# Mutating an antibody Fv against a bacterial acyl carrier protein

Target, a bacterial acyl carrier protein: MKGTEREVIRDFIITKIAKNSEHREIADHDDIIEKGMIDSLGIMHLIGYLETTFEMKIGDDEILPENFTSVEAITSFVTQSR

Starting Fv, numbered sequentially along each chain: VH: EVKLEESGGGLVQPGGSMKLSCAASGFDFSKFEMDWVRQSPEKGLEWVAEIEDKPDNYAIHYAESVKGRFTVSRDDSKSSVYLQMNSLRAEDTGIYYCSGASKYYWGQGTLVTVSA VL: QVVLTQSPGIMSASPGEKVTITCSASSSVLLVYWFQQKPGTSPKLWIYSTSNLASGVPARFRGSGSGTSYSLTISRMEAEDAATYYCQQKSGDSVTFGGGTKLEIK

This is the structural model for those sequences.
Amino acid sequence: MKGTEREVIRDFIITKIAKNSEHREIADHDDIIEKGMIDSLGIMHLIGYLETTFEMKIGDDEILPENFTSVEAITSFVTQSR
Amino acid sequence: EVKLEESGGGLVQPGGSMKLSCAASGFDFSKFEMDWVRQSPEKGLEWVAEIEDKPDNYAIHYAESVKGRFTVSRDDSKSSVYLQMNSLRAEDTGIYYCSGASKYYWGQGTLVTVSA
Amino acid sequence: QVVLTQSPGIMSASPGEKVTITCSASSSVLLVYWFQQKPGTSPKLWIYSTSNLASGVPARFRGSGSGTSYSLTISRMEAEDAATYYCQQKSGDSVTFGGGTKLEIK
Repeated sequence: MKGTEREVIRDFIITKIAKNSEHREIADHDDIIEKGMIDSLGIMHLIGYLETTFEMKIGDDEILPENFTSVEAITSFVTQSR
Repeated sequence: EVKLEESGGGLVQPGGSMKLSCAASGFDFSKFEMDWVRQSPEKGLEWVAEIEDKPDNYAIHYAESVKGRFTVSRDDSKSSVYLQMNSLRAEDTGIYYCSGASKYYWGQGTLVTVSA
Repeated sequence: QVVLTQSPGIMSASPGEKVTITCSASSSVLLVYWFQQKPGTSPKLWIYSTSNLASGVPARFRGSGSGTSYSLTISRMEAEDAATYYCQQKSGDSVTFGGGTKLEIK
């Protein structure tokens, strides 16, 4: 089932990172880096949000493109690390 | 512009069957999960089923109250989602909505009445 | 299996009055969503992820809360705000809605 963590992450990206995007423009498996919806500054903002919201620590060695390429990738990373 | 249109509701006897359809447009349908939600005066809003997107292998989830009696399916080539309802009971009476993308988009609903 | 209890079930408010609707969860949840519904129409997403207004929702609306206690607030009631409001949560395989709060204009 599409879980609440995924919805929280999707909502943050839409409202804080890709502010002009509509919900239909961001599917869970879309490569948001390739689509230009998030850049390196956006990834740093997202990391701060994830650490606060999910009470976790993200090490420098975990900041890998495959962890942040999509809502699905970010969700999987968060749920594995908790 | 996103549009969801339900159809197939009507009057049916207890124990009967009915199939609902929902036609979608205005988004890349195969990439988004779809839900069925129903509404009645007695129970208010009640989630019924979810069918996930193609990348998540169309995984299916049901509310306990309908498990074994209802079957959700989708046809991405027609941008449509379906709800096959069997062994219908009076408590299944309500307006059935299809909804997409974590309930951001809703159809107008189709009325299902289960009565002798 | 999280039960959402909305309070009050029905209320009236005069134009300009502050309105607060509550949603209490039987166990802690990460966030809630709010839906607005007017008679003869489908629900509309109104507030998502507890505090974010959906597109087109007037700035007089605010969502807040955490854990088991959530609220929807209208800073100044307007006639168009008369509707039924539902909270919703999703945790595990459970999607549940509150019983609704019918908000009427005086």

All structures here are computed models, and every effect on binding is a prediction, not a measurement.

## VL L31A

VL L31A raises predicted affinity. This CDR-L1 leucine packs against T4 and V8 on a target helix, whereas alanine only grazes them. Neighboring VL L30 now reaches target E5, although VH E33 loses its salt bridge to target R10. The smaller side chain may let the loop settle more comfortably against the helix. The mutation is carried forward.

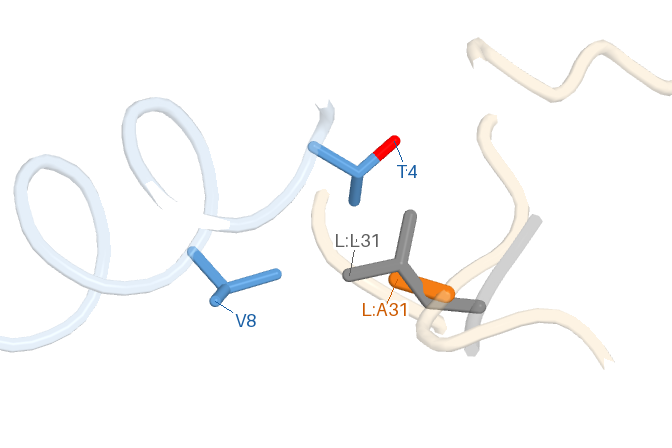
VL L31A beside target T4 and V8, with the old side chain gray, the new one orange and target residues blue. In every panel, a dashed line is a polar contact in that particular model; the text counts only contacts that most of the models share.

## VH Y104G

Predicted affinity falls with VH Y104G. The CDR-H3 tyrosine hydrogen-bonds to target D11 and H23 and rests against H23, while glycine makes no lasting contact. VH G26 and Y105 also lose their hydrogen bonds to target R24, suggesting that the ring helps position its neighbors.

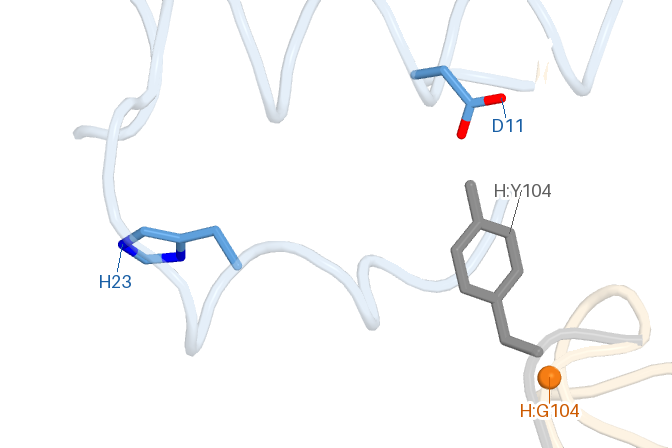
VH Y104G with target D11 and H23.

## VH D53E/VL K90N

With VH D53E/VL K90N, predicted affinity rises. In CDR-H2, the longer glutamate keeps the salt bridge to target K2 and adds packing on H29, though it approaches the like-charged target D28. In CDR-L3, asparagine trades lysine's salt bridge to target E7 for a hydrogen bond, lies against target G3 and adds a backbone-to-backbone bond with target T4.

A short polar side chain may fit the start of this helix better, but either mutation could be responsible. Both join the best design so far.

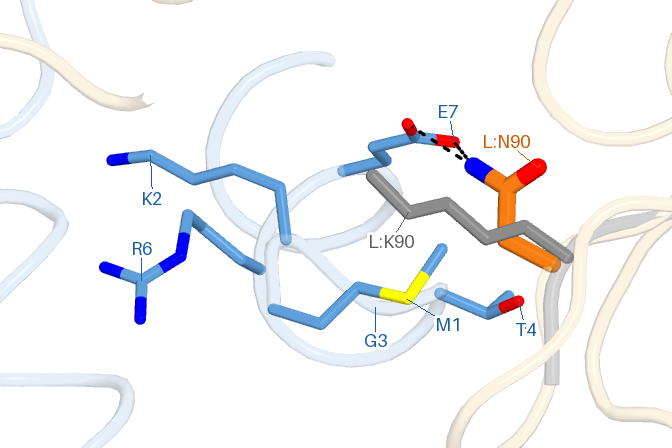
VL K90N with target M1, K2, G3, T4, R6 and E7.

## VL L30D/S49P

VL L30D/S49P sharply lowers predicted affinity. The CDR-L1 leucine covers target T4, E5 and F54, but aspartate retains only T4 and brings negative charge to an already acidic spot. In CDR-L2, proline packs on target V8 and D11 but cannot supply serine's hydrogen bond to D11. Either loss could matter, and new hydrogen bonds elsewhere do not appear to compensate.

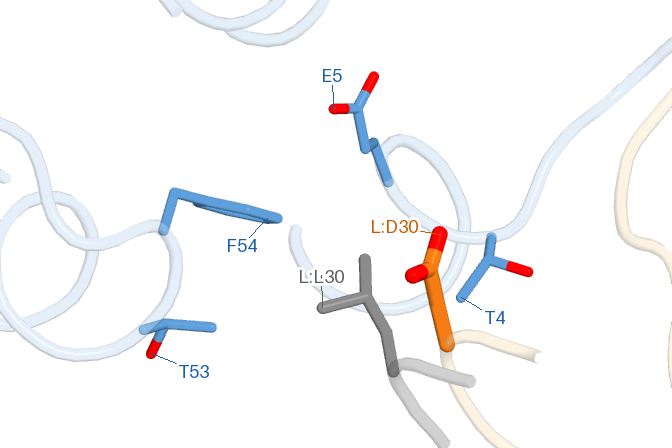
VL L30D with target T4, E5, T53 and F54.

## VH D56S/VL L30R

Predicted affinity drops for VH D56S/VL L30R. Arginine keeps leucine's packing partners and adds a salt bridge to target E5 and a hydrogen bond to the target T53 backbone. In CDR-H2, serine preserves the hydrogen bond to target H29 but gives up aspartate's packing there and its salt bridge to target K2. That loss may outweigh arginine's gains, or the exposed new bonds may be worth little.

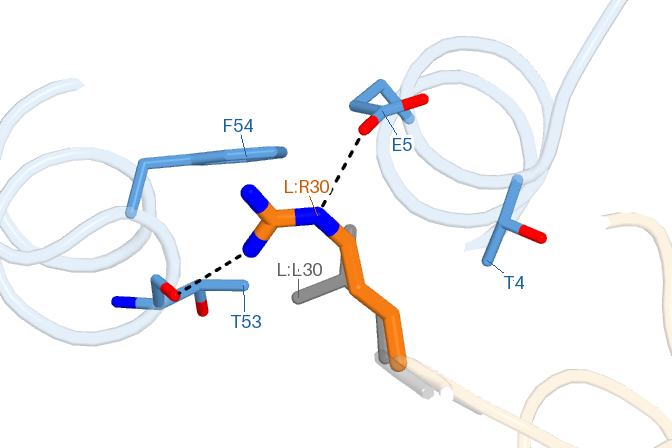
VL L30R with target T4, E5, T53 and F54.

## VH S102G

VH S102G leaves predicted affinity about the same. The CDR-H3 serine touches target E7 and hydrogen-bonds to target R10, and glycine hardly reaches either. These contacts seem dispensable, perhaps because water can satisfy the same polar groups. The best design so far keeps serine.

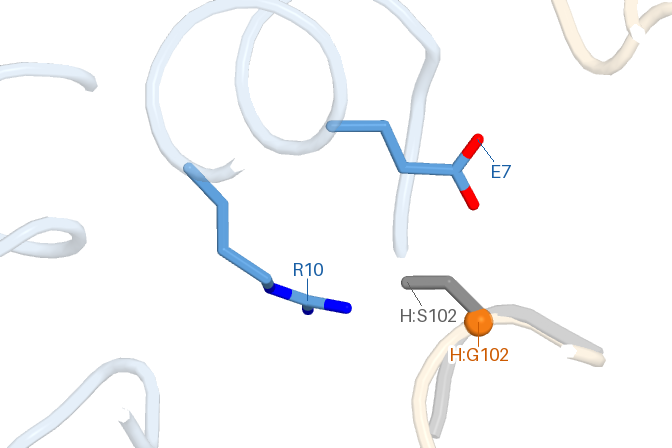
VH S102G with target E7 and R10.

## VL L30F/S94G

Predicted affinity falls steeply with VL L30F/S94G. Phenylalanine still meets target E5 and F54 but loses T4. Position 94 in CDR-L3 only brushes target M1, before and after. The rigid ring may fit poorly, or glycine may loosen CDR-L3, but the small contact changes do not explain so large a drop.

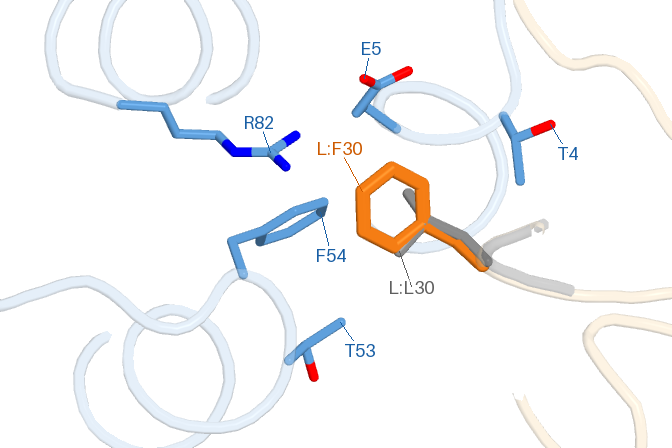
VL L30F with target T4, E5, T53, F54 and R82.

## VL N52G

With VL N52G, predicted affinity is essentially unchanged. The CDR-L2 asparagine's packing on target T15 disappears, as do the contacts of VL Y48 with target H23 and VL S49 with target D11, while VL N90 gains packing on target E7. The T15 contact appears to contribute little. Asparagine stays.

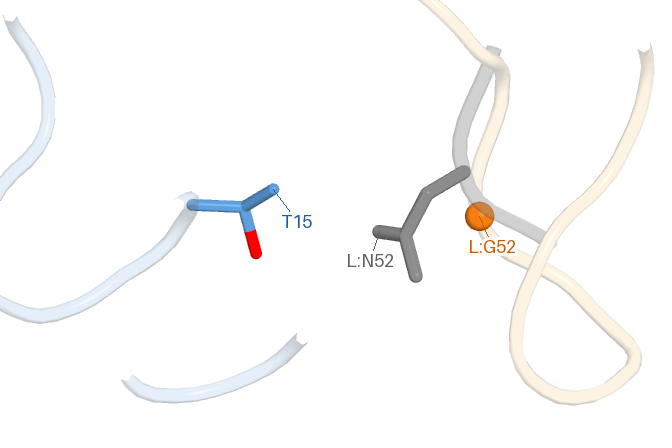
VL N52G with target T15.

## VH Y105E

VH Y105E causes a large fall in predicted affinity. This CDR-H3 tyrosine lies against target R24 and hydrogen-bonds to its backbone. Glutamate could in principle pair with arginine, yet it finds no stable partner. The binding pose shifts, and VH G26, F27 and F32 all lose R24. The aromatic ring probably anchors this region in a way that opposite charge cannot.

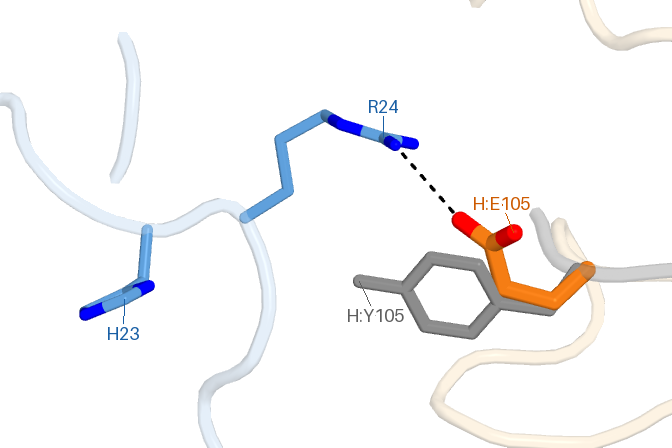
VH Y105E with target H23 and R24.

## VH S102G/VL Y48M

VH S102G/VL Y48M lifts predicted affinity. Glycine again gives up serine's contacts. At VL framework position 48, methionine keeps tyrosine's packing on target D11 and H23 but releases T15. Around them, VH E33 regains its salt bridge to target R10, and VL Y33 gains packing on target D11 and a hydrogen bond to the E7 backbone.

Because VH S102G alone is neutral, the gain points to methionine, at least alongside that glycine. Its flexible side chain may let neighboring residues seat better. Both mutations are kept.

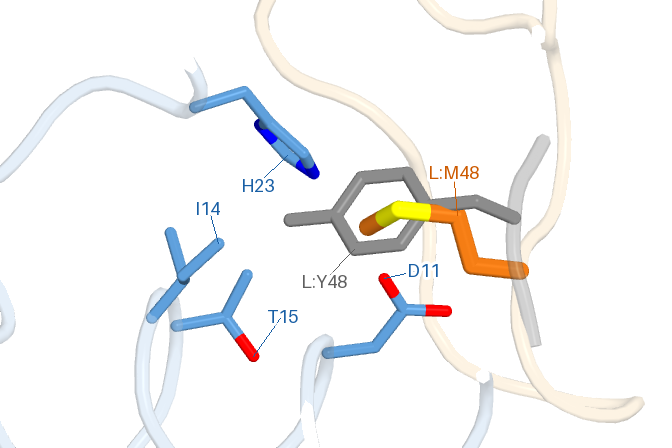
VL Y48M with target D11, I14, T15 and H23.

## VL L30F/Y33Q

Predicted affinity declines with VL L30F/Y33Q. This time phenylalanine contacts target T4, E5 and R82 but leaves F54. The CDR-L1 tyrosine packs on and hydrogen-bonds to both target E7 and D11, whereas glutamine offers only a hydrogen bond to E7. Losing a ring that spans a helical turn is a plausible cost, though the two effects cannot be separated.

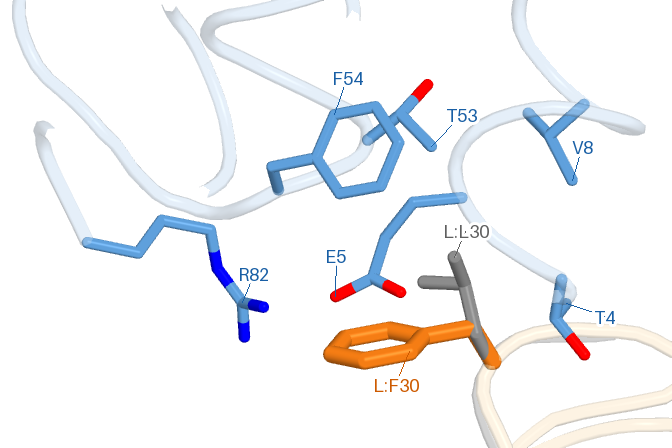
VL L30F with target T4, E5, V8, T53, F54 and R82.

## VH E53L/VL M48Y

For VH E53L/VL M48Y, predicted affinity falls a long way. Leucine still packs on target H29 but cannot form the salt bridge to target K2, and VH E50 loses its packing on K2 too. The restored tyrosine regains target T15. Since this reversal undoes an earlier gain, it probably explains part of the fall, with the lost charge pair likely adding to it.

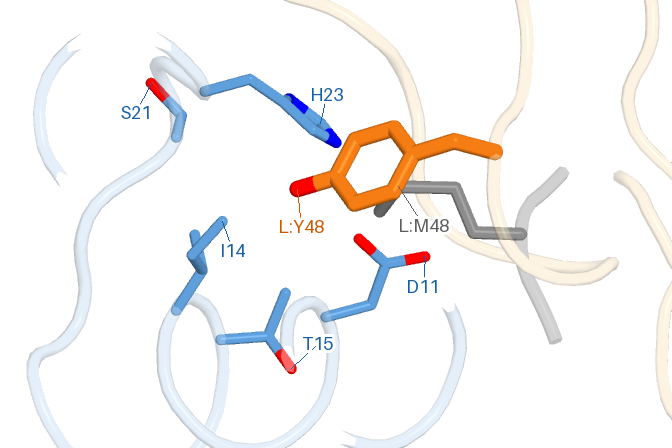
VL M48Y with target D11, I14, T15, S21 and H23.

## VH E50R/Y104M

VH E50R/Y104M greatly reduces predicted affinity. The CDR-H2 glutamate packs on target K2 and hydrogen-bonds to its backbone, while arginine touches only target M1. Methionine leaves tyrosine's place on target H23 for R24 and E25, and VH G26, F27 and F32 lose R24. A positive charge near the target's lysine and the loss of the ring could both contribute.

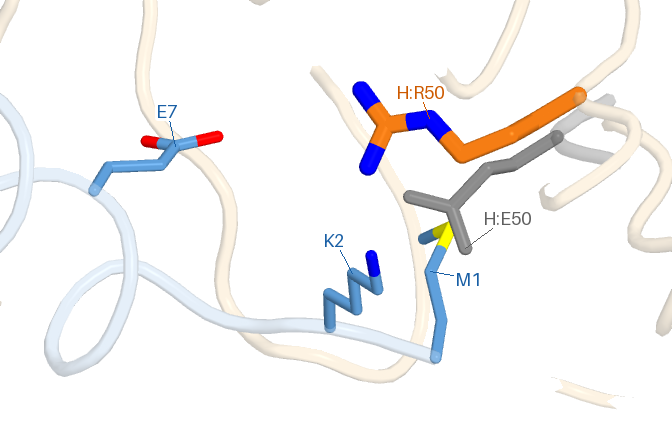
VH E50R with target M1, K2 and E7.

## VH Y105I/VL S49G

Predicted affinity plunges with VH Y105I/VL S49G. Isoleucine keeps none of tyrosine's contacts with target H23 and R24, and CDR-H1 again lets go of R24. Glycine drops serine's packing on target V8 and its hydrogen bond to D11. The resemblance to VH Y105E suggests that hydrophobicity alone cannot replace the tyrosine, although the glycine may share the cost.

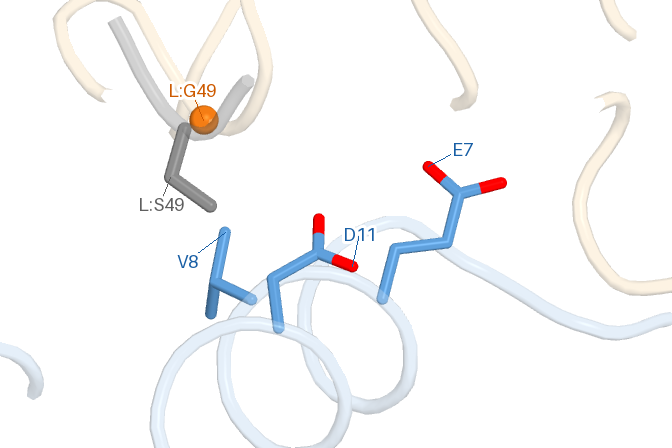
VL S49G with target E7, V8 and D11.

## VL L30I/A31M

VL L30I/A31M lowers predicted affinity. Isoleucine, branched closer to the backbone than leucine, holds target T4 but misses E5 and F54. Methionine reaches target V8, yet VL S49 loses that residue and VL Y33 loses its packing and backbone bond at target E7. Bulk at position 31 may crowd the helix, consistent with the gain from VL L31A.

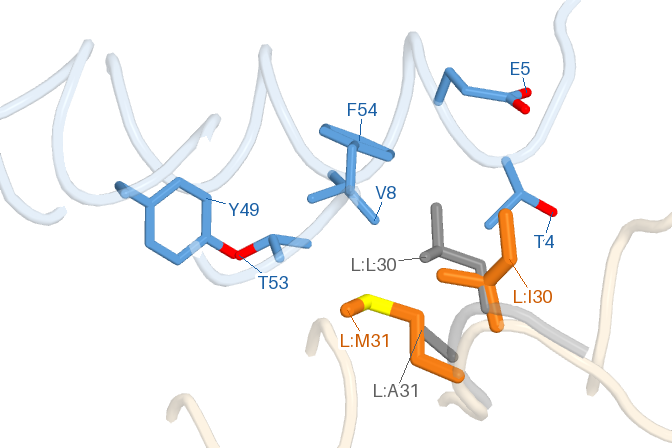
VL L30I and A31M with target T4, E5, V8, Y49, T53 and F54.

## VL M48H

With VL M48H, predicted affinity goes down. Histidine adds a hydrogen bond to target D11 but gives up methionine's packing on H23. VL Y33 also loses packing on D11 and its bond to the target E7 backbone. Like tyrosine, this rigid ring seems to accommodate its neighbors less well than methionine does.

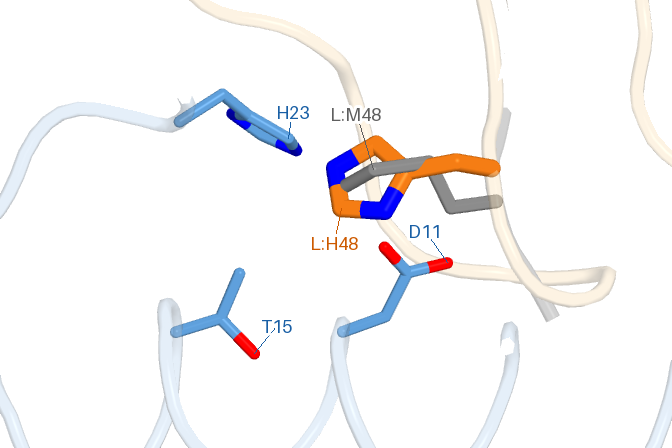
VL M48H with target D11, T15 and H23.

## VH Y104G/VL L30R

Predicted affinity falls substantially with VH Y104G/VL L30R. Arginine again bonds to target E5 and the T53 backbone. Glycine abandons target H23, and VH G26, F27 and F32 lose target R24. Given the earlier cost of VH Y104G alone, the missing ring is a likely contributor, and arginine does not rescue it.

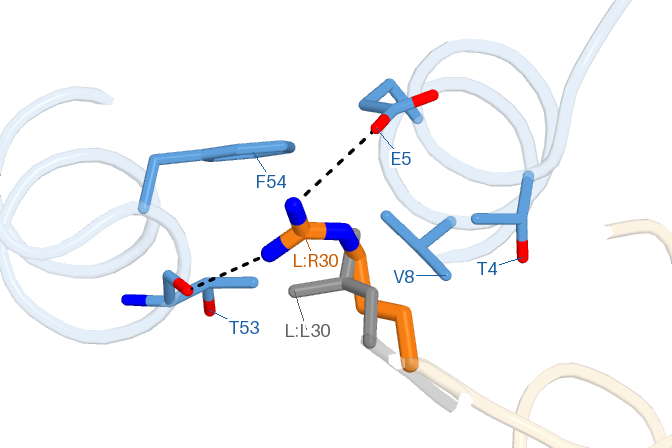
VL L30R with target T4, E5, V8, T53 and F54.

## The final design

The best design overall carries VH D53E/S102G and VL L31A/Y48M/K90N. Its predicted affinity is far above that of the starting Fv, and its interface is modeled with confidence.

Final sequence: VH: EVKLEESGGGLVQPGGSMKLSCAASGFDFSKFEMDWVRQSPEKGLEWVAEIEEKPDNYAIHYAESVKGRFTVSRDDSKSSVYLQMNSLRAEDTGIYYCSGAGKYYWGQGTLVTVSA VL: QVVLTQSPGIMSASPGEKVTITCSASSSVLAVYWFQQKPGTSPKLWIMSTSNLASGVPARFRGSGSGTSYSLTISRMEAEDAATYYCQQNSGDSVTFGGGTKLEIK

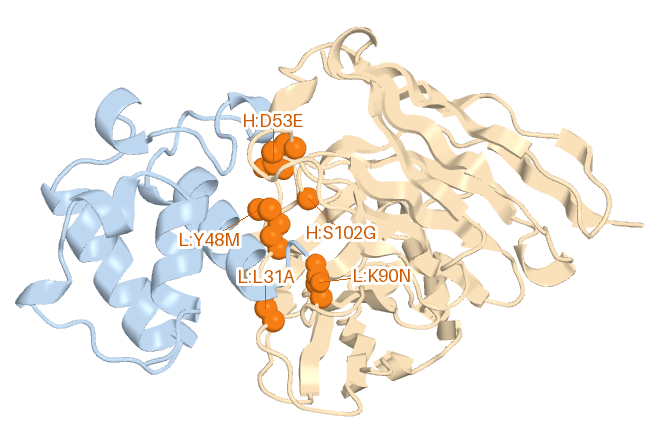
The final complex, with the target pale blue, the Fv pale orange and side chains that differ from the start as orange spheres.

## What the target wants from a binder

At target H23 and R24, the predictions favor tyrosines at VH 104 and 105, supported by VH G26, F27 and F32. Every variant that replaces either tyrosine loses contacts with R24 and falls in predicted affinity.

Around target K2, they favor acidic side chains at VH 50, 53 and 56, although these are only ever changed alongside other mutations.

Along the target helix from T4 to T15, fit appears to matter more than bulk. The models prefer a small residue at VL 31 and flexible methionine at VL 48. With less direct evidence, they favor asparagine at VL 90, tyrosine at VL 33 and serine at VL 49 to hydrogen-bond with target E7 and D11, and leucine at VL 30 to cover target T4, E5 and F54. VH 102 and VL 52 tolerate glycine.

The predictions argue against removing the CDR-H3 rings, neutralizing or reversing the charges near target K2, crowding the helix, and trading established packing for a new polar bond.